# A minibinder against a gammaproteobacterial UPF0149 family protein

The surface covered by this binder was mostly helical, with loops along its edge, and mixed hydrophobic side chains with charged ones, many of them acidic. It belonged to a UPF0149 family protein from Gammaproteobacteria. The binder, a 67-residue miniprotein, approached it mainly through its first two helices.

Target sequence: MTQAVDFEMLAMAQVDCLDAPSPSECHGQICGLLCGDAARDRIEALVDQWACDGQGRIDQDVVDLLRRLVIESQTALSGIELDFALLLPDDAAPLEARVGGLSEWTQGFLYGLIEAGMDWADAPDPLREVITDFAEIARLRGAGLTDEEDEQAYAELVEYVRVGALLMYAERVRLRDVGGGDPA

Starting binder sequence: MKGMVELLIREIKEEYEEGGNPEYIEKLLEEAMRALEMYKRAAERLGIKFDEDIEEELIELYNRIRR

All structures and binding outcomes described here were computational predictions, and none was measured in an experiment.

In the starting model, binder helix 1 laid M4, L7 and L8 against a patch that included target P126, Y160, V163 and L167. Further along, binder R10 paired with target E171, and binder E11 and E14 with target R174. On helix 2, binder Y24, K27 and L28 covered the target loop from I80 to L82, while binder M38 and R41 reached target E156. Each mutant was compared with the parent sequence, meaning the best design up to that point.

## M4I+E14N+R41Y

M4I+E14N+R41Y produced a large predicted loss and was discarded. Binder M4 had nestled among target V130, Y160, V163, G164 and L167, while binder E14 and R41 had formed salt bridges to target R174 and E156, respectively. The mutant could not be placed reliably on the target. Removing two charged partners was a plausible cause, but the three substitutions could not be judged separately.

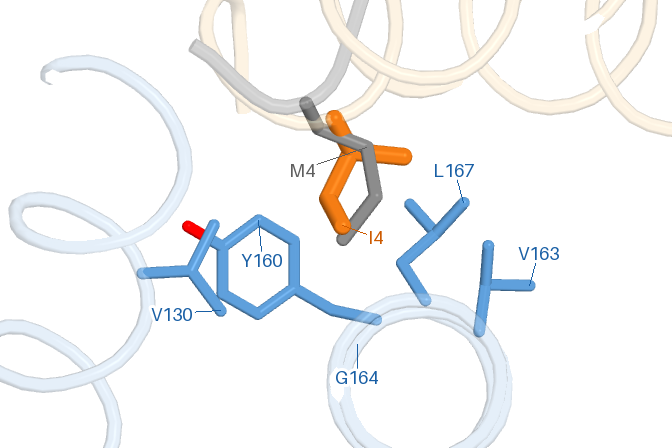
Binder M4I is shown with target V130, Y160, V163, G164 and L167, with the old side chain gray, the new one orange and the target residues blue. Here and below, any dashes link polar atoms that lie close in one sampled model; only those that persist from model to model count as bonds in the text.

## E11D

With E11D, predicted binding was essentially unchanged, and the parent sequence stayed. The shorter aspartate still reached target R174, so this salt bridge apparently tolerated either acid. Elsewhere, binder R34 came against target E159, and binder M4 drew away from target V130.

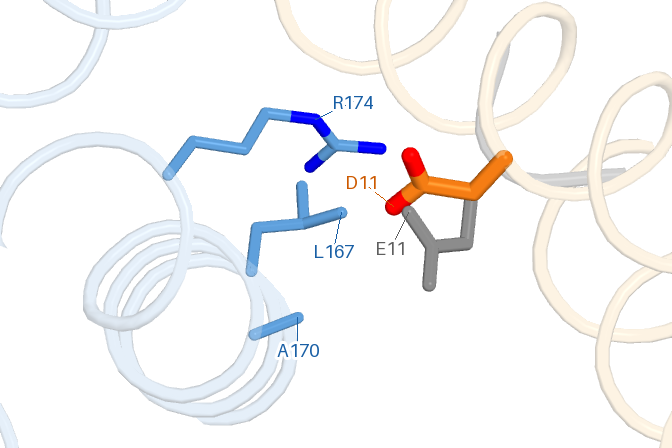
Binder E11D is shown beside target L167, A170 and R174.

## L8D

The predicted effect of L8D was negative, so leucine was retained. Binder L8 had rested on target V163 and L167, and the mutant had no dependable bound arrangement. A carboxylate is costly to strip of water, and these aliphatic neighbours presumably offered nothing in return.

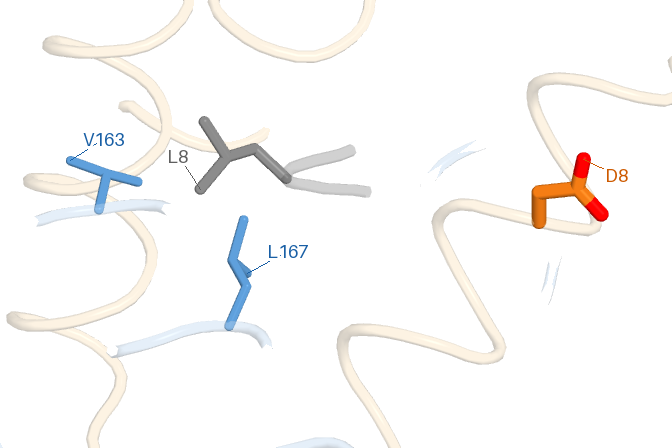
Binder L8D, overlaid on the parent's pose, is shown with target V163 and L167.

## M4R+R10V+N21G

M4R+R10V+N21G was far inferior by the score and was dropped. It put a charge in place of the hydrophobic binder M4, removed the arginine that paired with target E171, and changed binder N21, a loop residue that had only grazed target I80. The modelled complex was too uncertain to interpret. Arginine seemed a poor match for the nonpolar surroundings of position 4, although it was never tried alone.

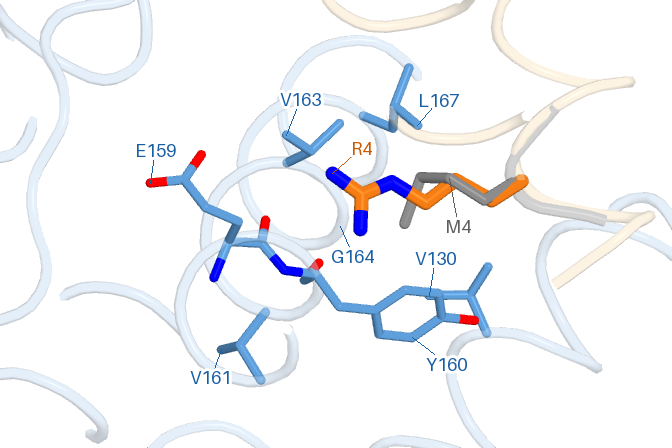
Binder M4R, superimposed on the parent's pose, is shown among target V130, E159, Y160, V161, V163, G164 and L167.

## L28F

L28F reduced predicted binding and was not kept. Binder L28 had touched target L82 from helix 2, and with phenylalanine the binder's placement became uncertain. Since both residues are hydrophobic, the size or shape of the ring was the likelier difficulty.

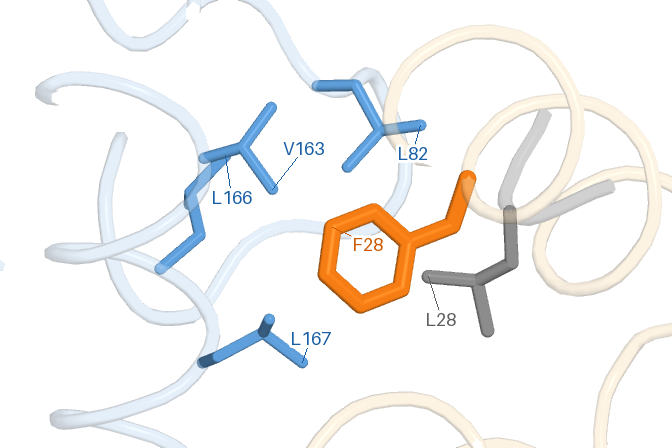
Binder L28F is shown near target L82, V163, L166 and L167.

## M4L

M4L gave a predicted gain and entered the parent sequence. Leucine kept target Y160 and V163 but no longer reached V130, G164 or L167. Binder K27 also lost its hydrogen bond to the backbone of target E81, binder M38 left target Y160, and binder E11 came near the like-charged target E171. These contacts did not explain the gain. One possibility was that leucine, being less flexible than methionine, cost less to hold in place.

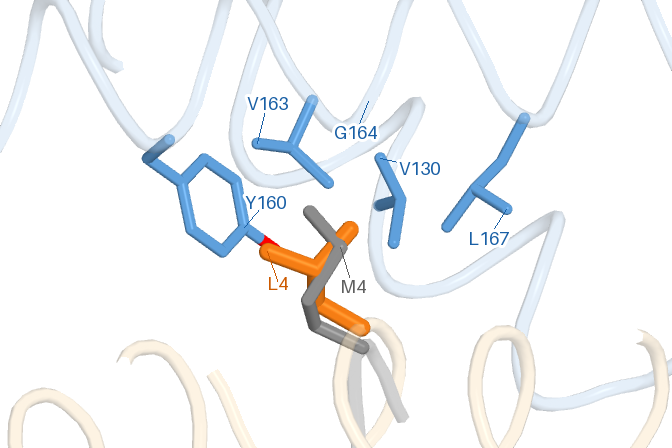
Binder M4L is shown with target V130, Y160, V163, G164 and L167.

## E6K

E6K was inferior by the score, and glutamate stayed. Binder E6 had leaned on target P126, close to the negative charge of target E129. Lysine preserved the proline contact and formed a salt bridge with that glutamate, while binder E14 moved near another acid, target E171. The local chemistry looked better, so the contacts gave no clear reason for the loss.

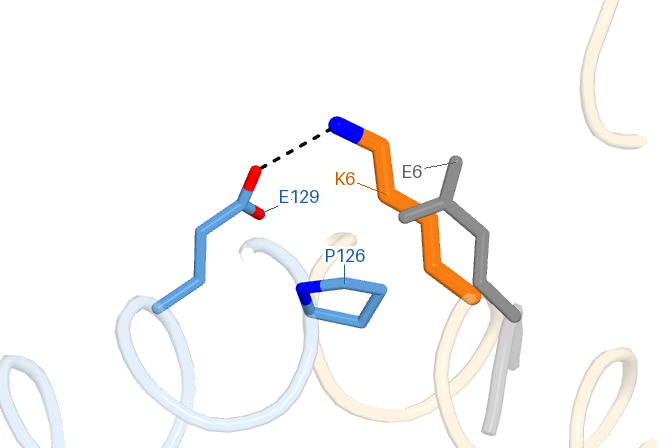
Binder E6K is shown next to target P126 and E129.

## L8E

L8E had a strongly negative predicted effect and was rejected. Where binder L8 had met target V163 and L167, the mutant offered no trustworthy interface to inspect. Both acids had now fared poorly here, which suggested that the trouble lay in putting charge against a hydrophobic surface, whatever the side chain's length.

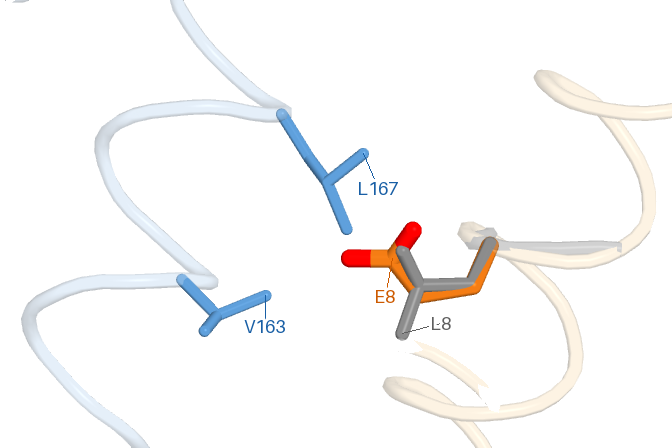
Binder L8E is laid onto the parent's pose, with target V163 and L167.

## L4I+L8F+K13E

The predicted effect of L4I+L8F+K13E was about neutral, and none of the substitutions was carried forward. Binder I4 kept target Y160 and V163 and added V130 and L167. Binder F8 covered target V163 and L167 as leucine had, and binder M38 regained target Y160. Position 13 made no persistent contact with either side chain. Other hydrophobic residues thus seemed acceptable at positions 4 and 8, though opposing effects might have cancelled. The result also cautioned against blaming isoleucine alone for the first mutant.

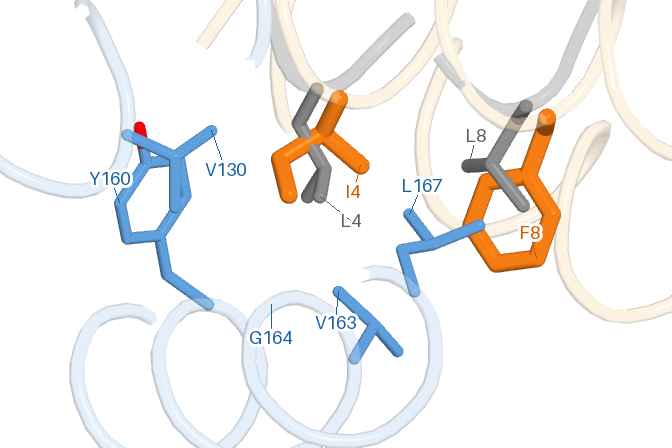
Binder L4I and L8F are shown with target V130, Y160, V163, G164 and L167.

## G3A

Predicted binding improved with G3A, which was adopted. Binder G3 had made a backbone hydrogen bond to target E129, whereas alanine sat against target P126. Binder R10 also came to rest on target R174, and binder E6 was no longer close to target E129. The methyl group may have helped both by adding a small nonpolar contact and by steadying the start of helix 1, since alanine favors helices much more than glycine does.

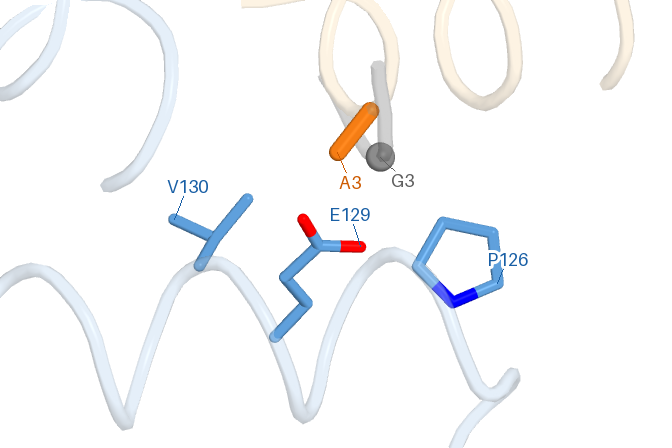
Binder G3A is shown beside target P126, E129 and V130.

## R34K

R34K was superior by the score and joined the parent sequence. Binder R34 had lain near the like charge of target R162. Lysine remained near that arginine but also formed a salt bridge with target E159. As the charge was conserved, the benefit probably came from positioning it better.

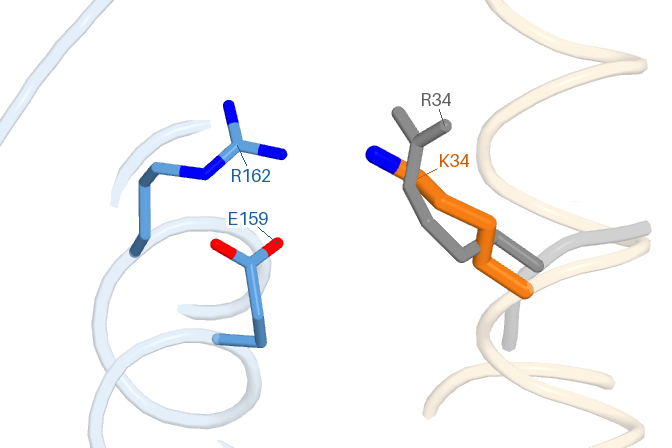
Binder R34K is shown with target E159 and R162.

## E11F+K27R+L46E

E11F+K27R+L46E had a positive predicted effect, and all three substitutions were kept. Binder position 11 exchanged its salt bridge to target R174 for a ring lying on target L167, A170 and E171. Binder R27 touched target E81 and L82, as lysine had, and restored the hydrogen bond to the E81 backbone. Binder position 46 had no lasting contact before or after.

Elsewhere, binder M1 picked up target E156 and binder A3 picked up target E129, while binder E6 again approached that acid and binder L7 lost target P124. Wider hydrophobic coverage and the loop hydrogen bond were both reasonable explanations, but no mutant separated them.

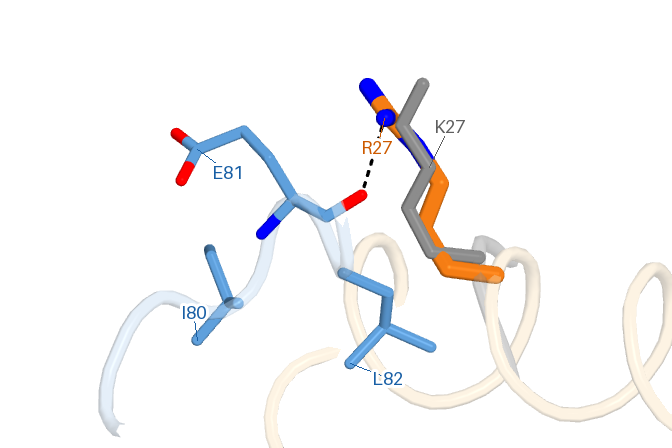
Binder K27R is shown with target I80, E81 and L82.

## L4N

L4N brought a predicted loss and was set aside. Asparagine still touched target Y160 and V163 and added a hydrogen bond to the Y160 backbone, while binder R27 lost its bond to target E81. The new hydrogen bond probably did not repay the cost of burying an amide where leucine had been.

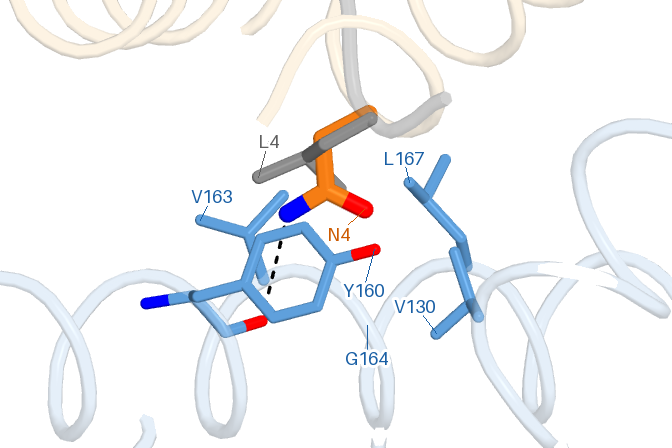
Binder L4N is shown among target V130, Y160, V163, G164 and L167.

## M1L

Predicted binding was sharply reduced by M1L, so methionine remained. From the loop preceding helix 1, binder M1 had spanned target E156 and Y160. Leucine retained only the tyrosine, and the hydrogen bond from binder R27 to target E81 disappeared again. Methionine's longer, unbranched reach may have mattered, although these modest changes hardly accounted for so large a loss.

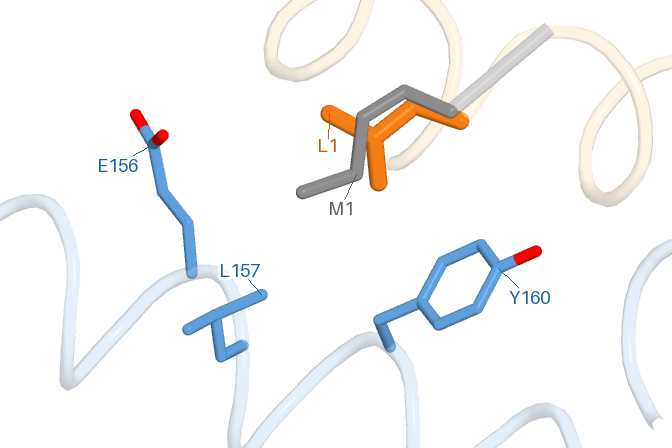
Binder M1L is shown near target E156, L157 and Y160.

## R10M

R10M was about level by the score and was not taken up. By this stage binder R10 lay against target P124, without its original salt bridge, and methionine made the same contact. This suggested that the aliphatic part of arginine was doing the work here.

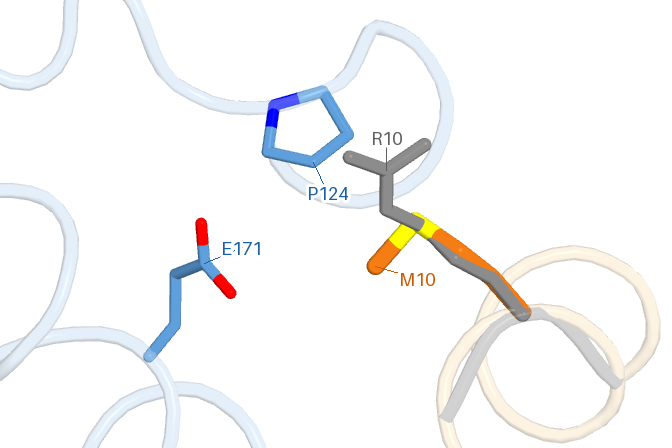
Binder R10M is shown with target P124 and E171.

## G3A+M4L+E11F+K27R+R34K+L46E

The best design carried G3A+M4L+E11F+K27R+R34K+L46E. Its predicted binding was greatly improved over the start, and its interface was modelled with confidence.

Final binder sequence: MKALVELLIRFIKEEYEEGGNPEYIERLLEEAMKALEMYKRAAEREGIKFDEDIEEELIELYNRIRR

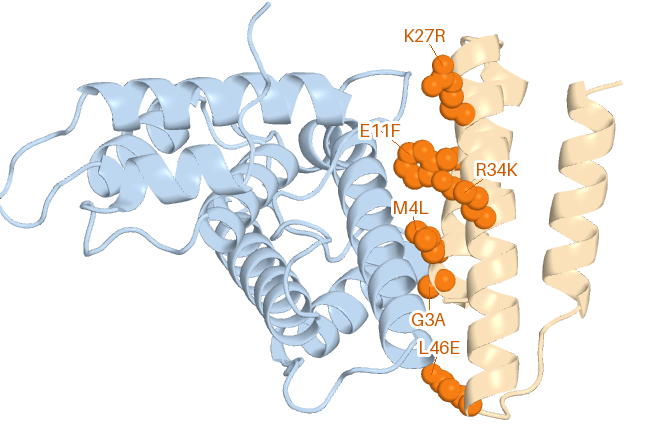
The whole final complex is shown with the target pale blue, the binder pale orange and the side chains that differ from the start as orange spheres.

The predictions favored a hydrophobic face on binder helix 1: alanine at position 3 against target P126, and leucines at 4, 7 and 8 over target L127, Y160, V163 and L167. Phenylalanine at 11 extended that face, though it was tested only in combination. Just before the helix, methionine was strongly preferred to leucine at position 1.

On helix 2, the favored design covered the target loop around L82 with binder Y24, R27 and L28. It also matched charges, pairing binder E31 with target R162, binder K34 with target E159, and binder R41 and R45 with target E156. Of these pairings, only that of K34 was supported by a single substitution.

The predictions argued against acids at binder position 8, polar residues at 4, phenylalanine at 28 and lysine at 6. They favored well-fitted nonpolar side chains at the centre of the site, and did not reliably reward an extra salt bridge or hydrogen bond.